Engineer: The target is a DUF6974 domain-containing protein from a SAR116 cluster bacterium: MKSSLINHTVVEFPSEELLELRKRQLLEVSDEFFAKASKMGLLRYTISKIWNKTEAHKLCFTFEYKDEKSYKDCQKFIEQWAKTTDKSSVPRKAFANRGVIIADYNSD

The starting design is a 70-residue minibinder: GPLTEFEKRVIKKEAELLKRALAKEHGVPVKLLYAKVVNGVVNFAYKVLKDDQEIKYFLPIPLEEIKRLN

Here is the predicted structure of the unmutated complex.
């Protein structure tokens, strides 16, 4: 099953300490989050730490979706998760980029 | 415990002040996504949509600090 839509979101933090706190919180719940979101059509979810920018404190999230319906269903779920389930009080700023996948290669 | 009427009022006031400040900074309307209290901290979230940029702000402020300012 191939992804057709992607959200690439960079999240920036005031400090490395706050980034590390948020990272720990995310990893504590990421299995549950993905298990629920994948039932709604999230096909791939990654969290990465940006490492090549001095004094930058950024995490990068990727969300890949099967189609537009899956994207919309997951967006509703993600918004509800953020509002009601996510218990983080870490200040941060998120920059979302939303795209259509025009080429998709995977190695074996 | 449940929020007092005073606490509800000052949270609502702070949410509007932050919304206006962000709108002034970006020159466009800003949407409040939620204001939720977790362990004595009010977690404000906003969305800004400007010039094909989608930006979300997550701004936690201790409830006691909000109360002190009012």

Where do they meet?

Analyst: The site runs from target helix residues A82 to T84, through a loop spanning D86 to P91, into a strand from R92 to R98. The binder's third strand pairs with that strand, while its first two strands meet the helix and loop. All structures and outcomes here are computed, with no affinity measured.

Engineer: The first step is binder mutation F58→M. The phenylalanine, in strand 3, rests against target R92 and pairs with its backbone. What happens?

Analyst: Predicted affinity is about the same, so the start remains the running best. Methionine keeps those contacts and also reaches target S89 and V90, while binder N43 gains a hydrogen bond to the backbone of target S88. Extra contacts need not mean a better design.

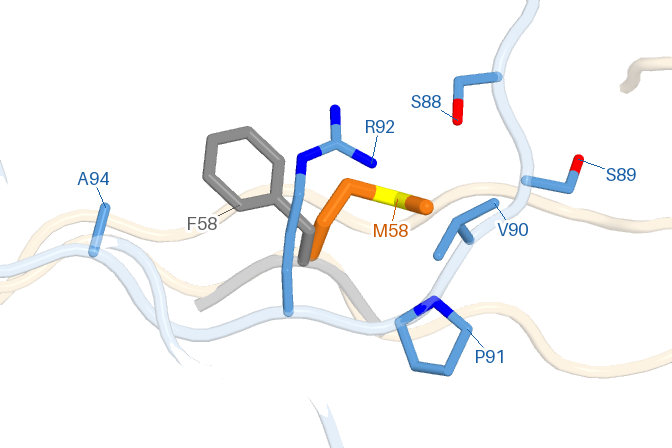
F58→M near target S88 to R92, with the old side chain gray, the new one orange and target residues blue. Each close-up shows one of several predicted models, with close polar atoms joined by dashes; some don't hold up in repeat predictions, and the text doesn't count them.

Engineer: What about Y34→Q, E54→G and Y57→R? Y34, in strand 1, lies against target A82 and K83. In strand 3, E54 pairs with target A96 and forms a salt bridge to R98, and Y57 touches target K93.

Analyst: Computed binding goes down sharply, and the mutations are dropped. No reliable pose emerges. Glycine cannot form the salt bridge and may loosen the strand, but no single mutation can be blamed.

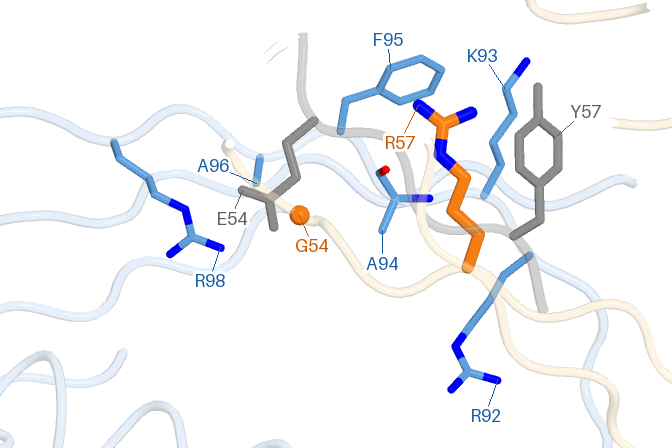
E54→G and Y57→R, overlaid on the earlier pose beside target K93, A96 and R98.

Engineer: And K56→Y? This strand 3 lysine makes only a backbone hydrogen bond with target A94.

Analyst: Predicted affinity rises, making this the running best. Tyrosine retains the bond and also packs against A94. Its ring probably covers the small nonpolar alanine better, and removing a positive charge near target R98 may help.

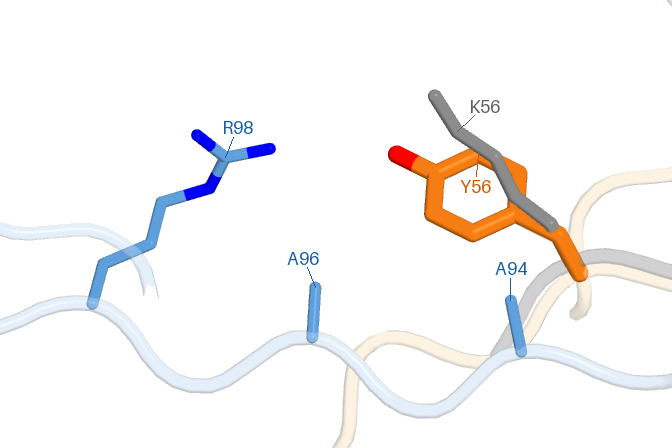
K56→Y beside target A94, A96 and R98.

Engineer: How does P60→K fare? The strand 3 proline nestles against target S89, V90 and P91.

Analyst: It is expected to reduce affinity greatly, so proline stays. The binder cannot be placed with confidence. A compact, rigid ring plausibly suits this loop better than a long, charged chain.

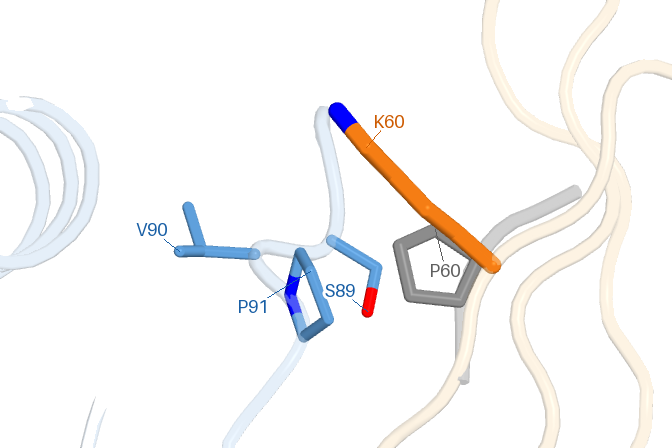
P60→K beside target S89, V90 and P91.

Engineer: What of E54→D? In the running best, the glutamate lies against target A96 and R98, alongside its backbone bond and salt bridge.

Analyst: Predicted affinity falls, and glutamate is retained. Aspartate preserves the A96 contacts and the salt bridge but no longer packs against R98, suggesting that reach matters as well as charge.

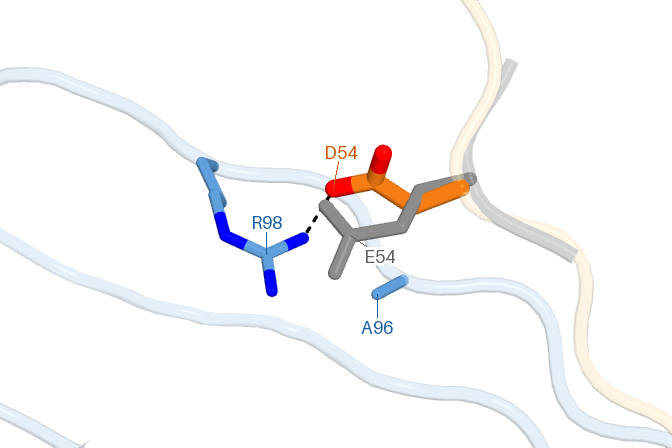
E54→D beside target A96 and R98.

Engineer: Next come Y34→D, Y57→D and P60→L. Y34 touches target A82 and K83, Y57 now hydrogen-bonds to target K93 as well as touching it, and P60 meets target S89 to P91.

Analyst: Together they send computed binding far down and are discarded. There is no trustworthy pose to inspect. Lost aromatic surface and lost proline rigidity are both possible causes.

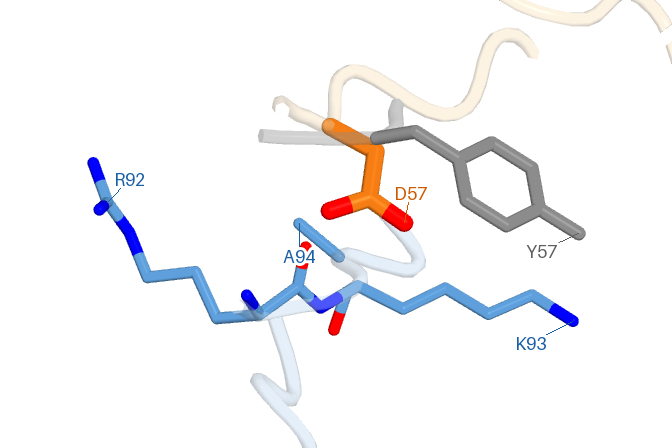
Y57→D, overlaid on the earlier pose beside target R92, K93 and A94.

Engineer: And K12→E, in the binder's first helix, where lysine has no stable contact with the target?

Analyst: Predicted affinity holds roughly level, and the running best keeps lysine. Glutamate makes no lasting contact either, which probably explains why reversing the charge matters little.

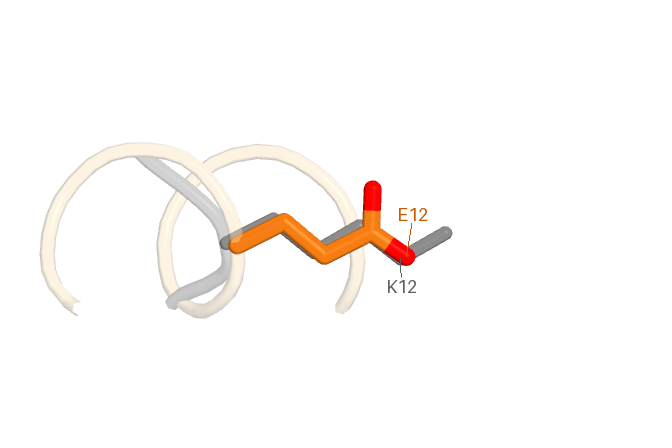
K12→E, with no target residue near enough to draw.

Engineer: What does Y34→Q do alone, replacing the ring against target A82 and K83?

Analyst: Computed binding goes down, so tyrosine stays. Glutamine finds no consistent contact. Binder K36 also loses its hydrogen bonds to the backbone of target A82 and D86, and binder V41 leaves target S89. The ring seems to steady the surrounding interface.

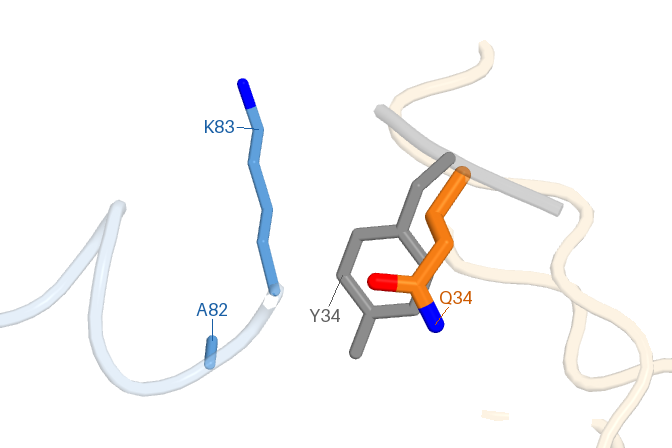
Y34→Q beside target A82 and K83.

Engineer: How about E5→D, V41→I and L69→R? V41, in strand 2, touches target S89, while E5 and L69 sit in the binder's helices without persistent target contacts.

Analyst: This step is expected to enhance affinity, and all three mutations join the running best. Isoleucine still meets S89, and the other two remain off the interface. Its extra carbon may improve the fit, but the contacts are unchanged and do not show which mutation helps.

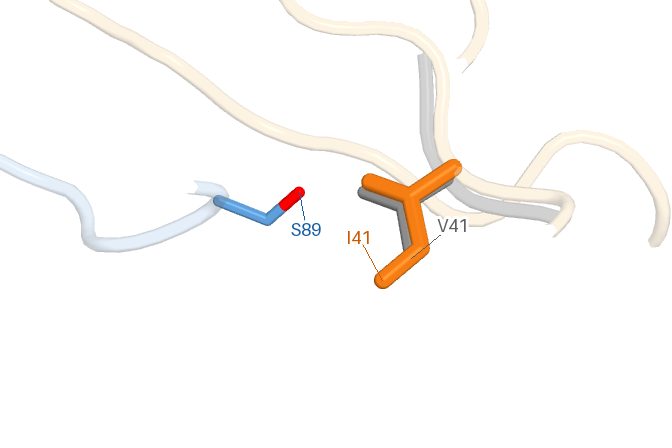
V41→I beside target S89.

Engineer: Consider K36→Y, Y56→M and F58→Y. K36, in strand 1, touches target K83 and hydrogen-bonds to the backbone of A82, K83 and D86. Y56 and F58 pair with and rest on target A94 and R92, respectively.

Analyst: Predicted affinity falls steeply, and none is kept. Y36 touches target K83 and K87 and bonds to the backbone of S88 instead. M56 and Y58 preserve their positions' contacts, but binder P60 loses target V90. Lysine's amine probably suits the carbonyls at the target helix's end, though this step does not isolate it.

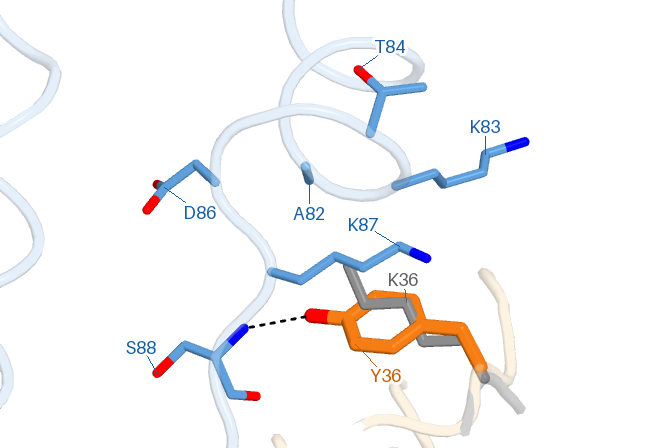
K36→Y near target A82, K83, D86, K87 and S88.

Engineer: What about K36→R, V38→I and E54→I? K36 makes those bonds to the target backbone, its strand neighbor V38 touches target K87, and E54 engages target A96 and R98.

Analyst: Computed binding goes down a long way, leaving the running best unchanged. Arginine misses target D86, I38 still touches K87, and I54 packs without a salt bridge. Binder K47 now lies near target R98, and the like charges may repel. Binder Y34 also loses the target helix and P60 loses target V90, so the cause may be shared.

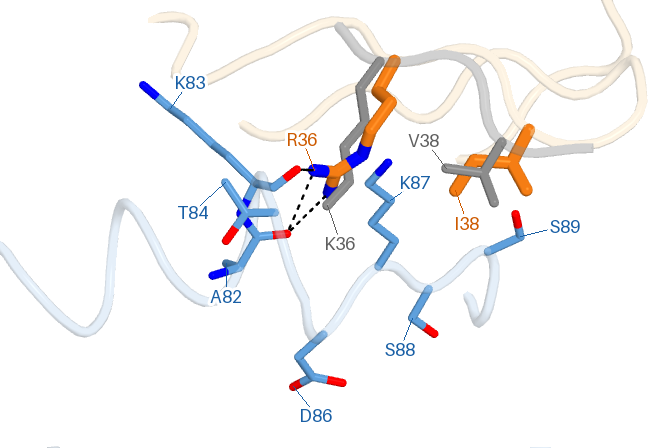
K36→R and V38→I near target A82 to T84 and D86 to S89.

Engineer: And E54→D, Y56→N and F58→Y? The existing residues meet target A96 and R98, A94, and R92, respectively.

Analyst: A large fall in predicted affinity rules them out. Backbone pairing and the salt bridge survive, but asparagine does not pack against target A94. That may compound the cost of aspartate seen earlier, suggesting that strand pairing needs side-chain support.

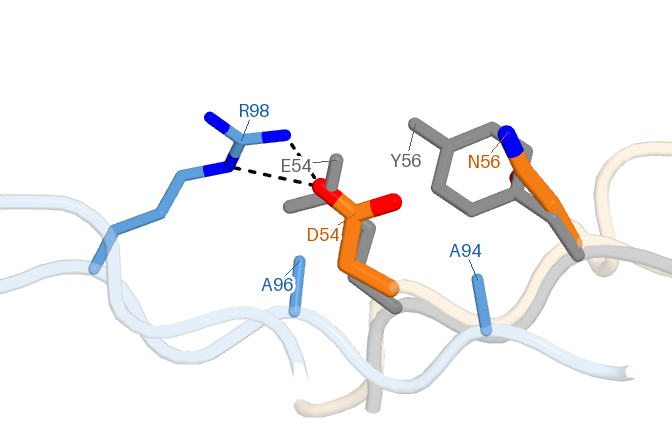
E54→D and Y56→N beside target A94, A96 and R98.

Engineer: What happens with Y34→R, at the ring touching target A82 and K83?

Analyst: It is expected to reduce affinity severely, and tyrosine remains. Arginine only grazes target A82 and D86, while binder K36 loses its bonds to both and its packing against target K83. A flexible positive chain may unsettle the nearby binder lysine.

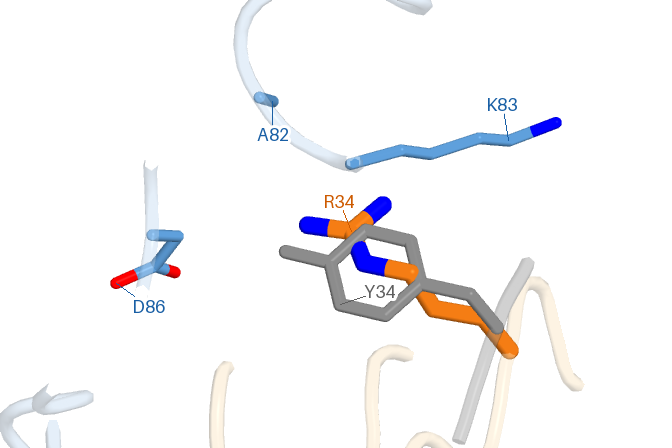
Y34→R beside target A82, K83 and D86.

Engineer: How do Y34→F, I41→K and Y57→L fare? Y34 meets the target helix, I41 touches target S89, and Y57 both touches and hydrogen-bonds to target K93.

Analyst: Computed binding goes down, so they are set aside. Phenylalanine preserves the helix packing, K41 only brushes S89, and leucine touches K93 without the hydrogen bond. Binder K36 shifts a bond from target A82 to T84, and binder N43 gains one to target S88. The losses at 41 and 57 are plausible causes, but phenylalanine is not cleared.

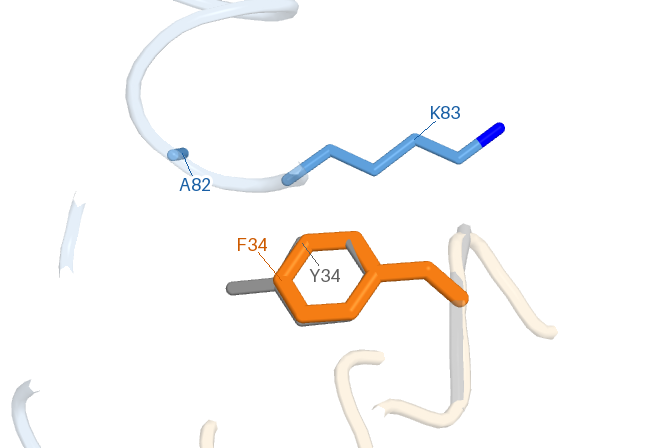
Y34→F beside target A82 and K83.

Engineer: What of E54→V, Y57→V and F58→M, where the binder engages target A96 and R98, K93, and R92?

Analyst: Predicted affinity falls heavily, and the running best stands. Backbone pairing persists and binder N43 gains a bond to target S88, but the R98 salt bridge, A96 packing, K93 hydrogen bond and V90 contact with the target disappear. Since F58→M alone is neutral in the starting design, the valines are likelier causes.

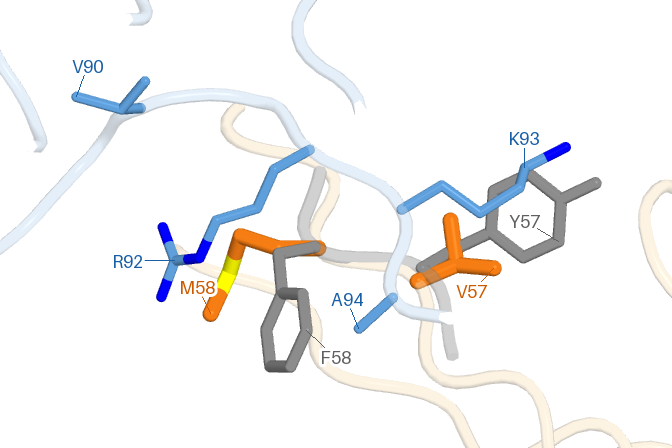
F58→M and Y57→V beside target V90, R92, K93 and A94.

Engineer: And I41→M, Y56→R and F58→Y, replacing residues that lie against target S89, A94 and R92?

Analyst: These are expected to reduce affinity and are not adopted. M41 and Y58 maintain their positions' contacts, and binder N43 gains the bond to target S88. R56 keeps its backbone bond but stops packing against target A94 and sits near R98, which may repel it. Binder Y57 also loses its hydrogen bond to target K93.

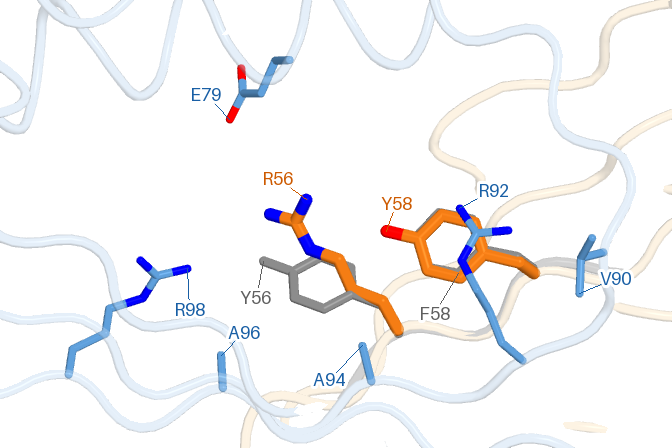
Y56→R and F58→Y near target R92, A94, A96 and R98.

Engineer: Which design is best overall?

Analyst: The one carrying K56→Y, E5→D, V41→I and L69→R, with a confidently modelled interface and predicted affinity far above the start: GPLTDFEKRVIKKEAELLKRALAKEHGVPVKLLYAKVVNGIVNFAYKVLKDDQEIYYFLPIPLEEIKRRN

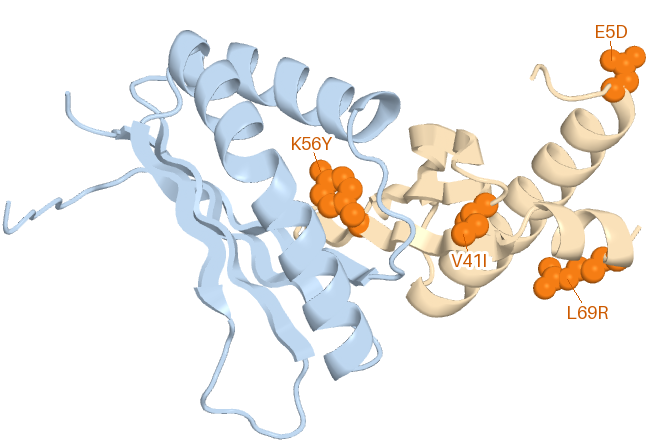
The final complex, with the target pale blue, the binder pale orange and side chains that differ from the start as orange spheres.

Engineer: So what does this target want from a binder?

Analyst: The predictions favor a binder strand that pairs with target R92, A94 and A96 and adds side-chain packing. That means glutamate at 54 reaching target R98, tyrosine at 56 covering target A94, and probably tyrosine at 57 against target K93. Position 58 accepts phenylalanine or methionine in the starting design. Binder I55 against target K93 and F95, and binder N43 bonded to target S89, are present but untested.

Along the target's helix and loop, they favor an aromatic ring at binder position 34 and proline at 60. Lysine at 36 and nonpolar side chains at 38 and 41 also fit, though these are varied only in combinations. They argue against glutamine or arginine at 34, lysine at 60 and shortening the acid at 54, and, less directly, against placing positive charge near target R98.